# Tuning an antibody Fv against a rhodanese domain

The target is a rhodanese domain-containing protein from Neocallimastigaceae: MGNLISGISNDDRISCEEYNEILKSNKPHVLIDVRPKGAFQAGALENAINIPKADLVDNVERIQDLLKKKAEEVNENEVPLYLICRSGITSSLSIPILKKQGIISKDVKGGLLEWKSKINPQFPI

The starting binder is an antibody Fv: VH: EVKLQESGPSLVKPSQTLSLTCSVTGDSVTSGAWSWIRQFPGNRLEYMGFVYHDGDTYYNPSLKSRISITRDTSKNQYYLDLNSVTTEDTAVYYCANRRSAYWGQGTTVTVSS VL: DIELTQSPATLSVTPGNSVSISCRASQSLRRINGLDQLFWYQQKSHESPRLLIKYASTLESGIPSRFSGSGSGTDFTLSINSVETEDLAVYFCQQSVDINRTFGGGTKLEIK

The site is largely helical, with acidic target residues D55, D58, E61 and D65 around the basic R62, and a second patch spanning target K99 to G102. Binder residues are marked heavy or light, and numbering is sequential along each chain.

All structures and binding outcomes here are computed, and none has been checked by experiment. Each candidate is compared with its parent, the best design so far.

## Heavy R98->Y and light L35->I

Q: Is this candidate predicted to improve on the parent?

A: No, it is a step backward. In CDR-H3, heavy R98 forms salt bridges with target D58 and E61 and hydrogen bonds to the backbone of target V57 and D58. Light L35 only grazes target K100 and Q101. The candidate has no reliable pose. Losing the positive charge is a plausible cause, though the substitutions are not tested separately.

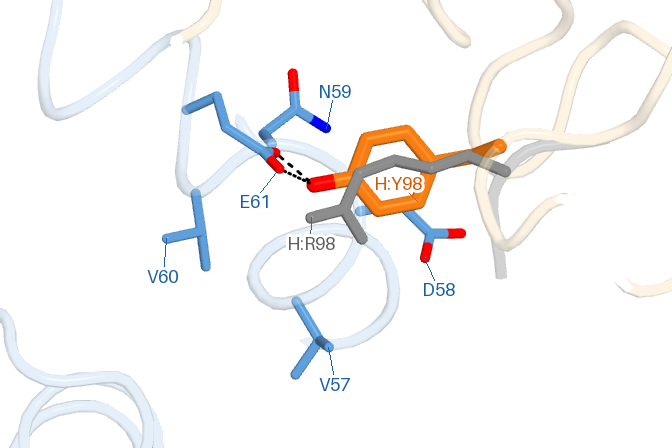
Heavy R98->Y near target V57, D58 and E61, with the old side chain gray, the new one orange and target residues blue. Dashes in these pictures mark polar contacts in a single prediction; the text follows the consensus of the predictions, so the two can differ.

## Heavy Y52->Q and heavy R99->N

Q: Are these substitutions likely to harm binding?

A: Yes, the predicted harm is severe. Heavy Y52 rests against target N59 and R62, while heavy R99 lies against target V57 and salt-bridges target D58. Two neutral amides replace an aromatic face and a positive charge. Either loss could matter, and the new contacts cannot be modelled with confidence.

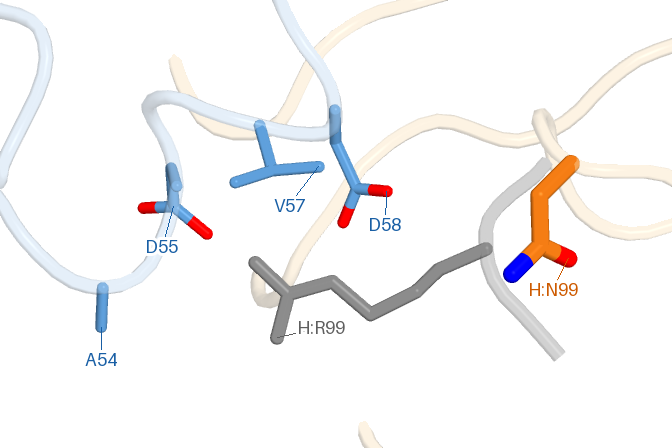
Heavy R99->N, overlaid on the parent's pose, near target V57 and D58.

## Heavy G32->L

Q: Would the Fv be expected to bind better or worse after heavy G32->L?

A: Much worse. Heavy G32, in CDR-H1, hydrogen bonds to target D55 through its backbone. Leucine yields no dependable pose, perhaps because that close approach needs glycine's small size or backbone freedom.

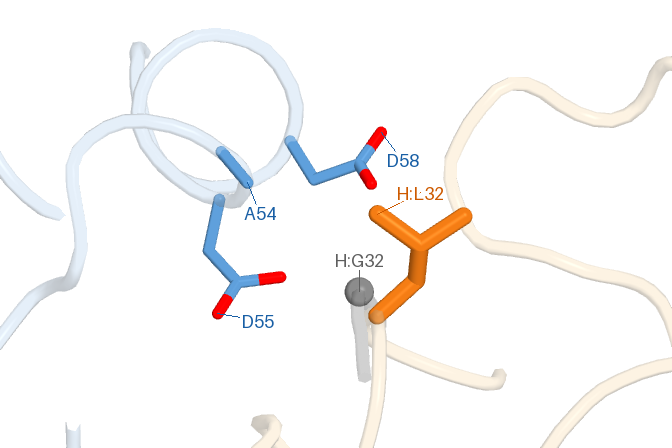
Heavy G32->L, overlaid on the parent's pose, near target A54, D55 and D58.

## Heavy H53->Y

Q: Is this candidate modelled as a worse binder than the parent?

A: Yes, far worse. Heavy H53, in CDR-H2, nestles against target I51 and D55. Tyrosine is also aromatic but is longer and places its polar group differently, so it may not fit the same space. Its own placement is uncertain.

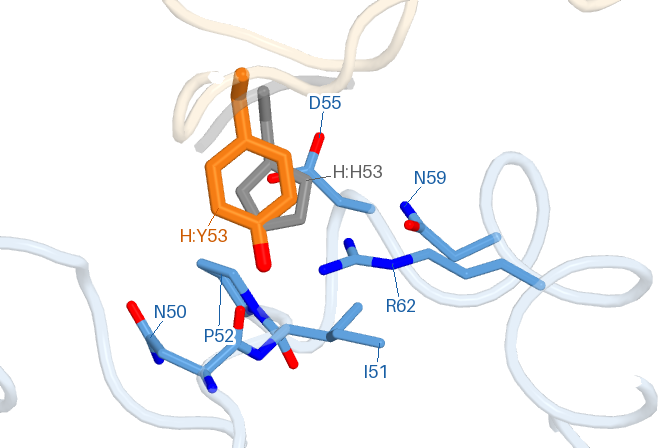
Heavy H53->Y, overlaid on the parent's pose, near target I51, P52 and D55.

## Heavy D54->P and light L35->V

Q: What is the expected binding outcome of this pair?

A: Probably greatly diminished binding. Heavy D54 forms a salt bridge with target R62, whereas light L35 just brushes target K100 and Q101. No clear pose emerges. Proline removes the charge and may distort CDR-H2, although the valine could also contribute.

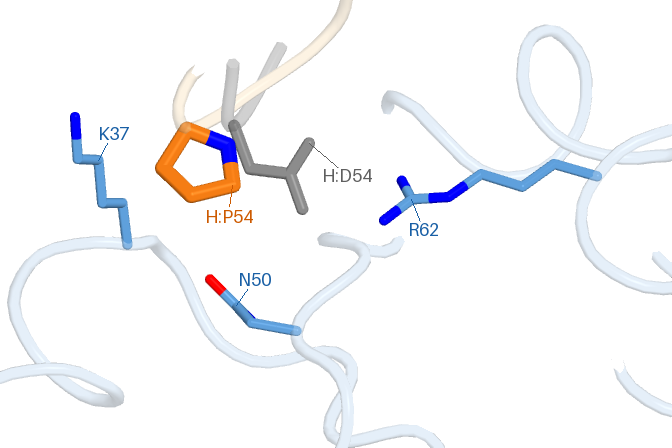
Heavy D54->P, overlaid on the parent's pose, near target K37, N50 and R62.

## Heavy R99->N and light V97->K

Q: True or false: these substitutions would cost the Fv some predicted binding.

A: True, much of it is lost. Asparagine cannot reproduce the salt bridge from heavy R99 to target D58, and light V97 has no consistent target contact to lose. Both candidates carrying heavy R99->N lack a reliable pose, which points toward the arginine without isolating it.

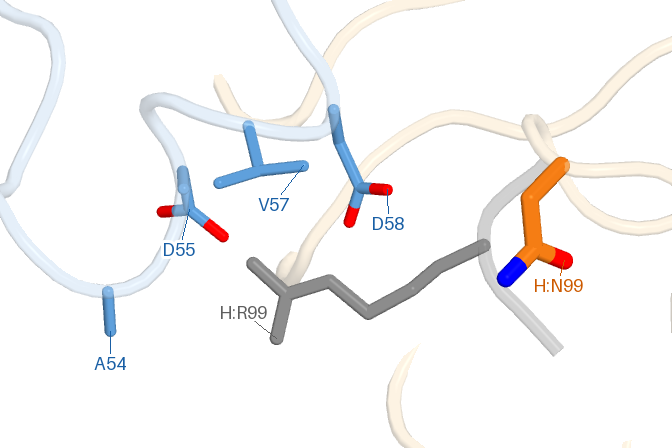
Heavy R99->N, overlaid on the parent's pose, near target A54, D55, V57 and D58.

## Heavy G32->R

Q: Is heavy G32->R predicted to be an improvement?

A: No, it is a large step backward. Arginine might seem suited to target D55 and D58, yet it gives no trustworthy pose. Since leucine also fares badly, the likely problem is bulk where the backbone of heavy G32 bonds to target D55.

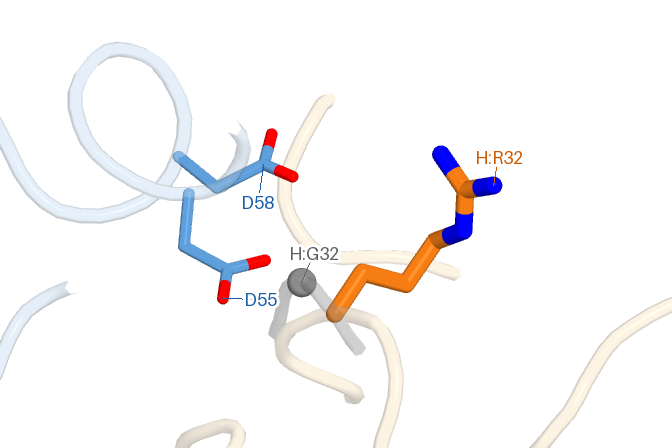
Heavy G32->R, overlaid on the parent's pose, near target D55 and D58.

## Heavy D56->E and light D36->S

Q: Is this pair likely to harm binding?

A: No, it is predicted to help, and the candidate becomes the parent. Heavy D56 both touches and salt-bridges target R62. The longer glutamate keeps the charge and the packing but loses the bridge. Light position 36 makes no steady target contact before or after. These contacts do not explain the gain, and neither substitution can take sole credit.

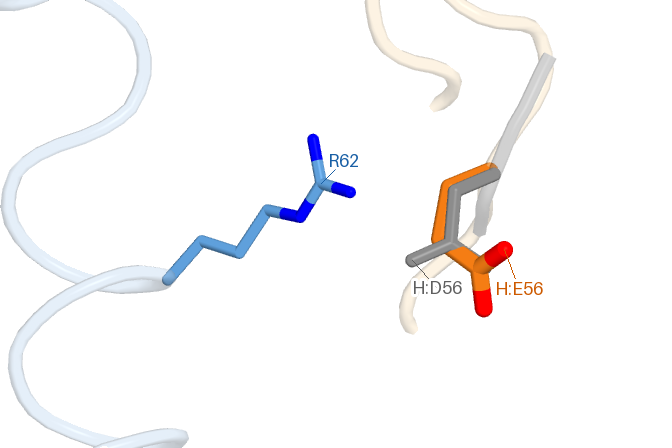
Heavy D56->E beside target R62.

## Heavy S31->N and light I99->Y

Q: Would predicted binding be better or worse after these substitutions?

A: Far worse. Light I99, in CDR-L3, sits against target E61, R62 and D65, while heavy S31 hardly reaches target D55. With no firm pose, the cause is an inference: tyrosine may be too large for the surface that isoleucine covers, though the asparagine may share the blame.

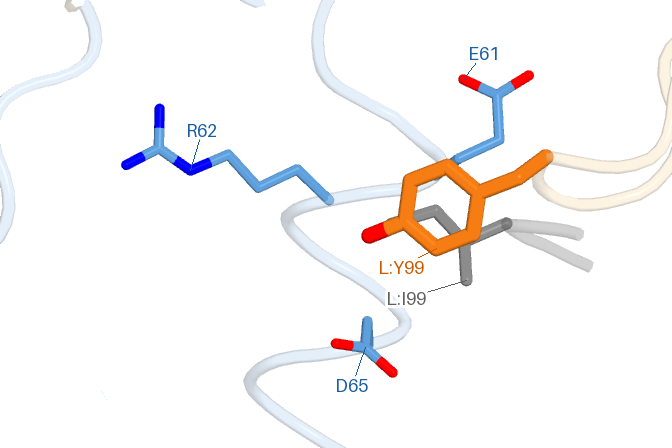
Light I99->Y near target E61, R62 and D65.

## Light N33->D

Q: Is this candidate predicted to bind worse than the parent?

A: No, it is better, and it becomes the new parent. Light N33, in CDR-L1, hydrogen bonds to the backbone of target K99 and K100 and touches target G102. Aspartate holds no steady contact, but others appear. Light L35 makes a backbone-to-backbone hydrogen bond with target K100, light R31 meets target I103, and heavy H53 hydrogen bonds to the backbone of target N50.

Aspartate lacks asparagine's side-chain hydrogen bond donor, so releasing the old bonds may let the loop and the wider interface settle more favorably.

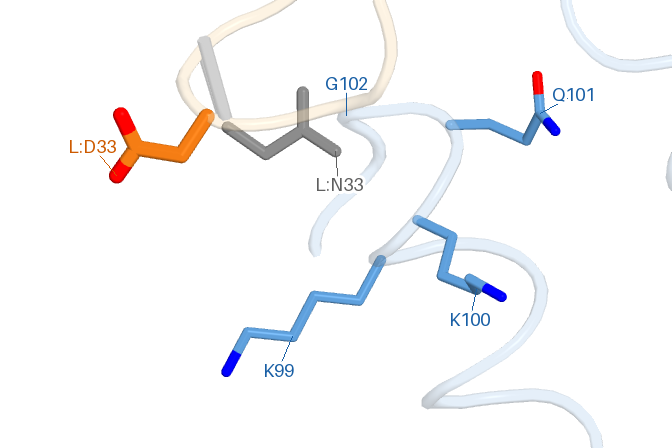
Light N33->D near target K99, K100, Q101 and G102.

## Heavy R98->S and light D98->G

Q: What binding outcome is expected here?

A: Probably much weaker binding. In this parent, heavy R98 salt-bridges target E61 and hydrogen bonds to the backbone of target D58. Light D98 only skims target E61. The candidate's pose is unresolved, but serine lacks arginine's reach and charge, and glycine may also loosen CDR-L3.

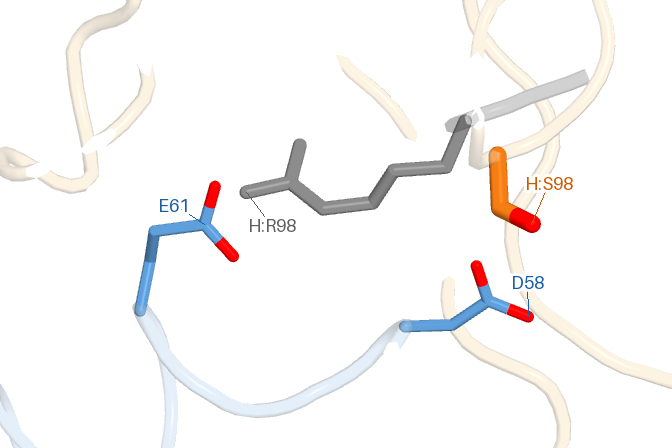
Heavy R98->S, overlaid on the parent's pose, near target D58 and E61.

## Heavy E56->K and heavy A101->D

Q: True or false: this pair would reduce computed binding.

A: True, and by a wide margin. Heavy E56 lies against target R62, where lysine would bring like charges together. Heavy A101 has no stable target contact, but an acid there might disturb the nearby CDR-H3 arginines. Without a credible pose, both explanations remain open.

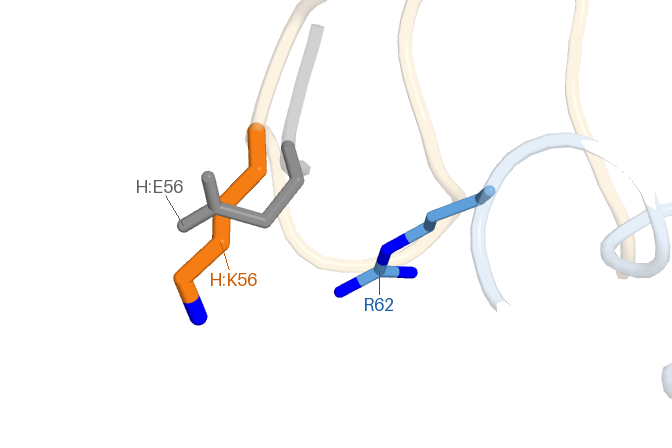
Heavy E56->K, overlaid on the parent's pose, beside target R62.

## Heavy D54->T and light Y55->N

Q: Do the predictions place this candidate above the parent?

A: No, far below it. Threonine cannot keep the salt bridge from heavy D54 to target R62. Light Y55, in CDR-L2, leans on target Q101 and hydrogen bonds to it, and the shorter asparagine may not reach. The new arrangement is unclear, and either loss could be responsible.

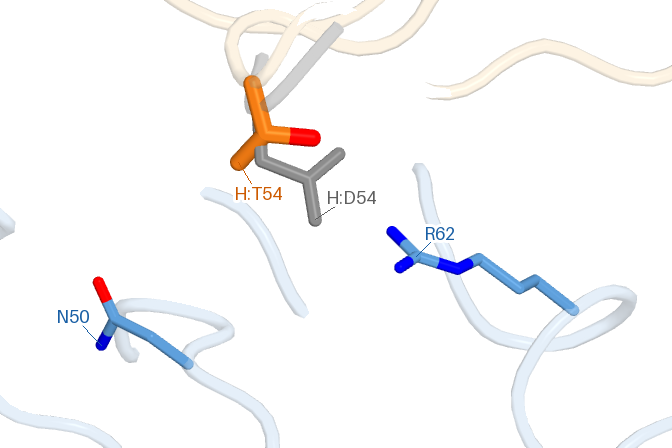
Heavy D54->T, overlaid on the parent's pose, near target N50 and R62.

## Heavy D54->L and heavy R99->W

Q: Are these substitutions likely to be harmful?

A: Yes, predicted binding falls sharply. Heavy D54 pairs with target R62, and heavy R99 with target D58. Leucine and tryptophan can form neither salt bridge, and no convincing pose results. Hydrophobic bulk seems a poor substitute for charge in at least one of these places.

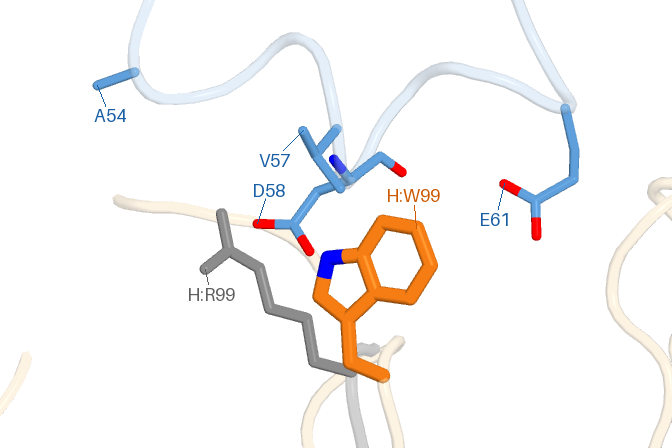
Heavy R99->W, overlaid on the parent's pose, near target V57, D58 and E61.

## The final design: heavy D56->E, light N33->D and light D36->S

The best design overall is: VH: EVKLQESGPSLVKPSQTLSLTCSVTGDSVTSGAWSWIRQFPGNRLEYMGFVYHDGETYYNPSLKSRISITRDTSKNQYYLDLNSVTTEDTAVYYCANRRSAYWGQGTTVTVSS VL: DIELTQSPATLSVTPGNSVSISCRASQSLRRIDGLSQLFWYQQKSHESPRLLIKYASTLESGIPSRFSGSGSGTDFTLSINSVETEDLAVYFCQQSVDINRTFGGGTKLEIK

It is predicted to bind far better than the starting Fv, with moderate confidence in the modelled interface.

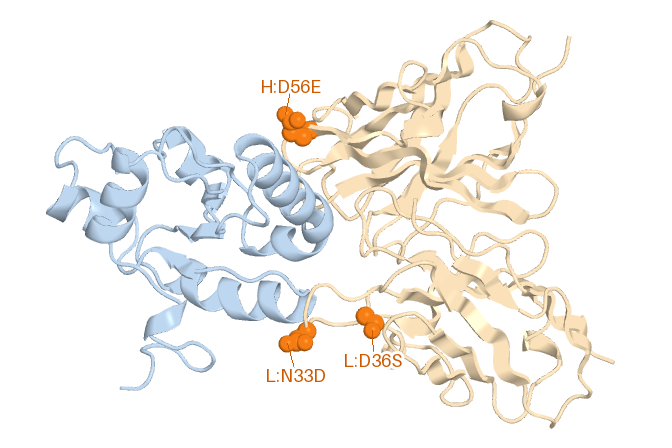
The final complex, with the target pale blue, the binder pale orange and side chains that differ from the start as orange spheres.

## What this target wants from a binder

The predictions favor matched charges: heavy R99 facing target D58, heavy R98 and light R101 facing target E61, and the acids heavy D54 and E56 beside target R62. Much of this rests on modelled contacts and paired substitutions, so individual contributions are uncertain.

They also favor a close fit. Single substitutions support keeping the tiny heavy G32 at target D55 and the compact, polar ring of heavy H53 by target I51. Aromatic heavy Y52 and aliphatic light I99 provide packing around target R62.

At the second patch, light R31, L35, Q37 and Y55 hold target K100 to I103 through hydrogen bonds and packing. Aspartate is preferred to asparagine at light position 33, despite having no steady contact of its own.

The predictions argue against removing the CDR-H3 arginines, replacing the CDR-H2 acids with neutral or basic residues, and adding bulk at heavy G32, heavy H53 or, less certainly, light I99.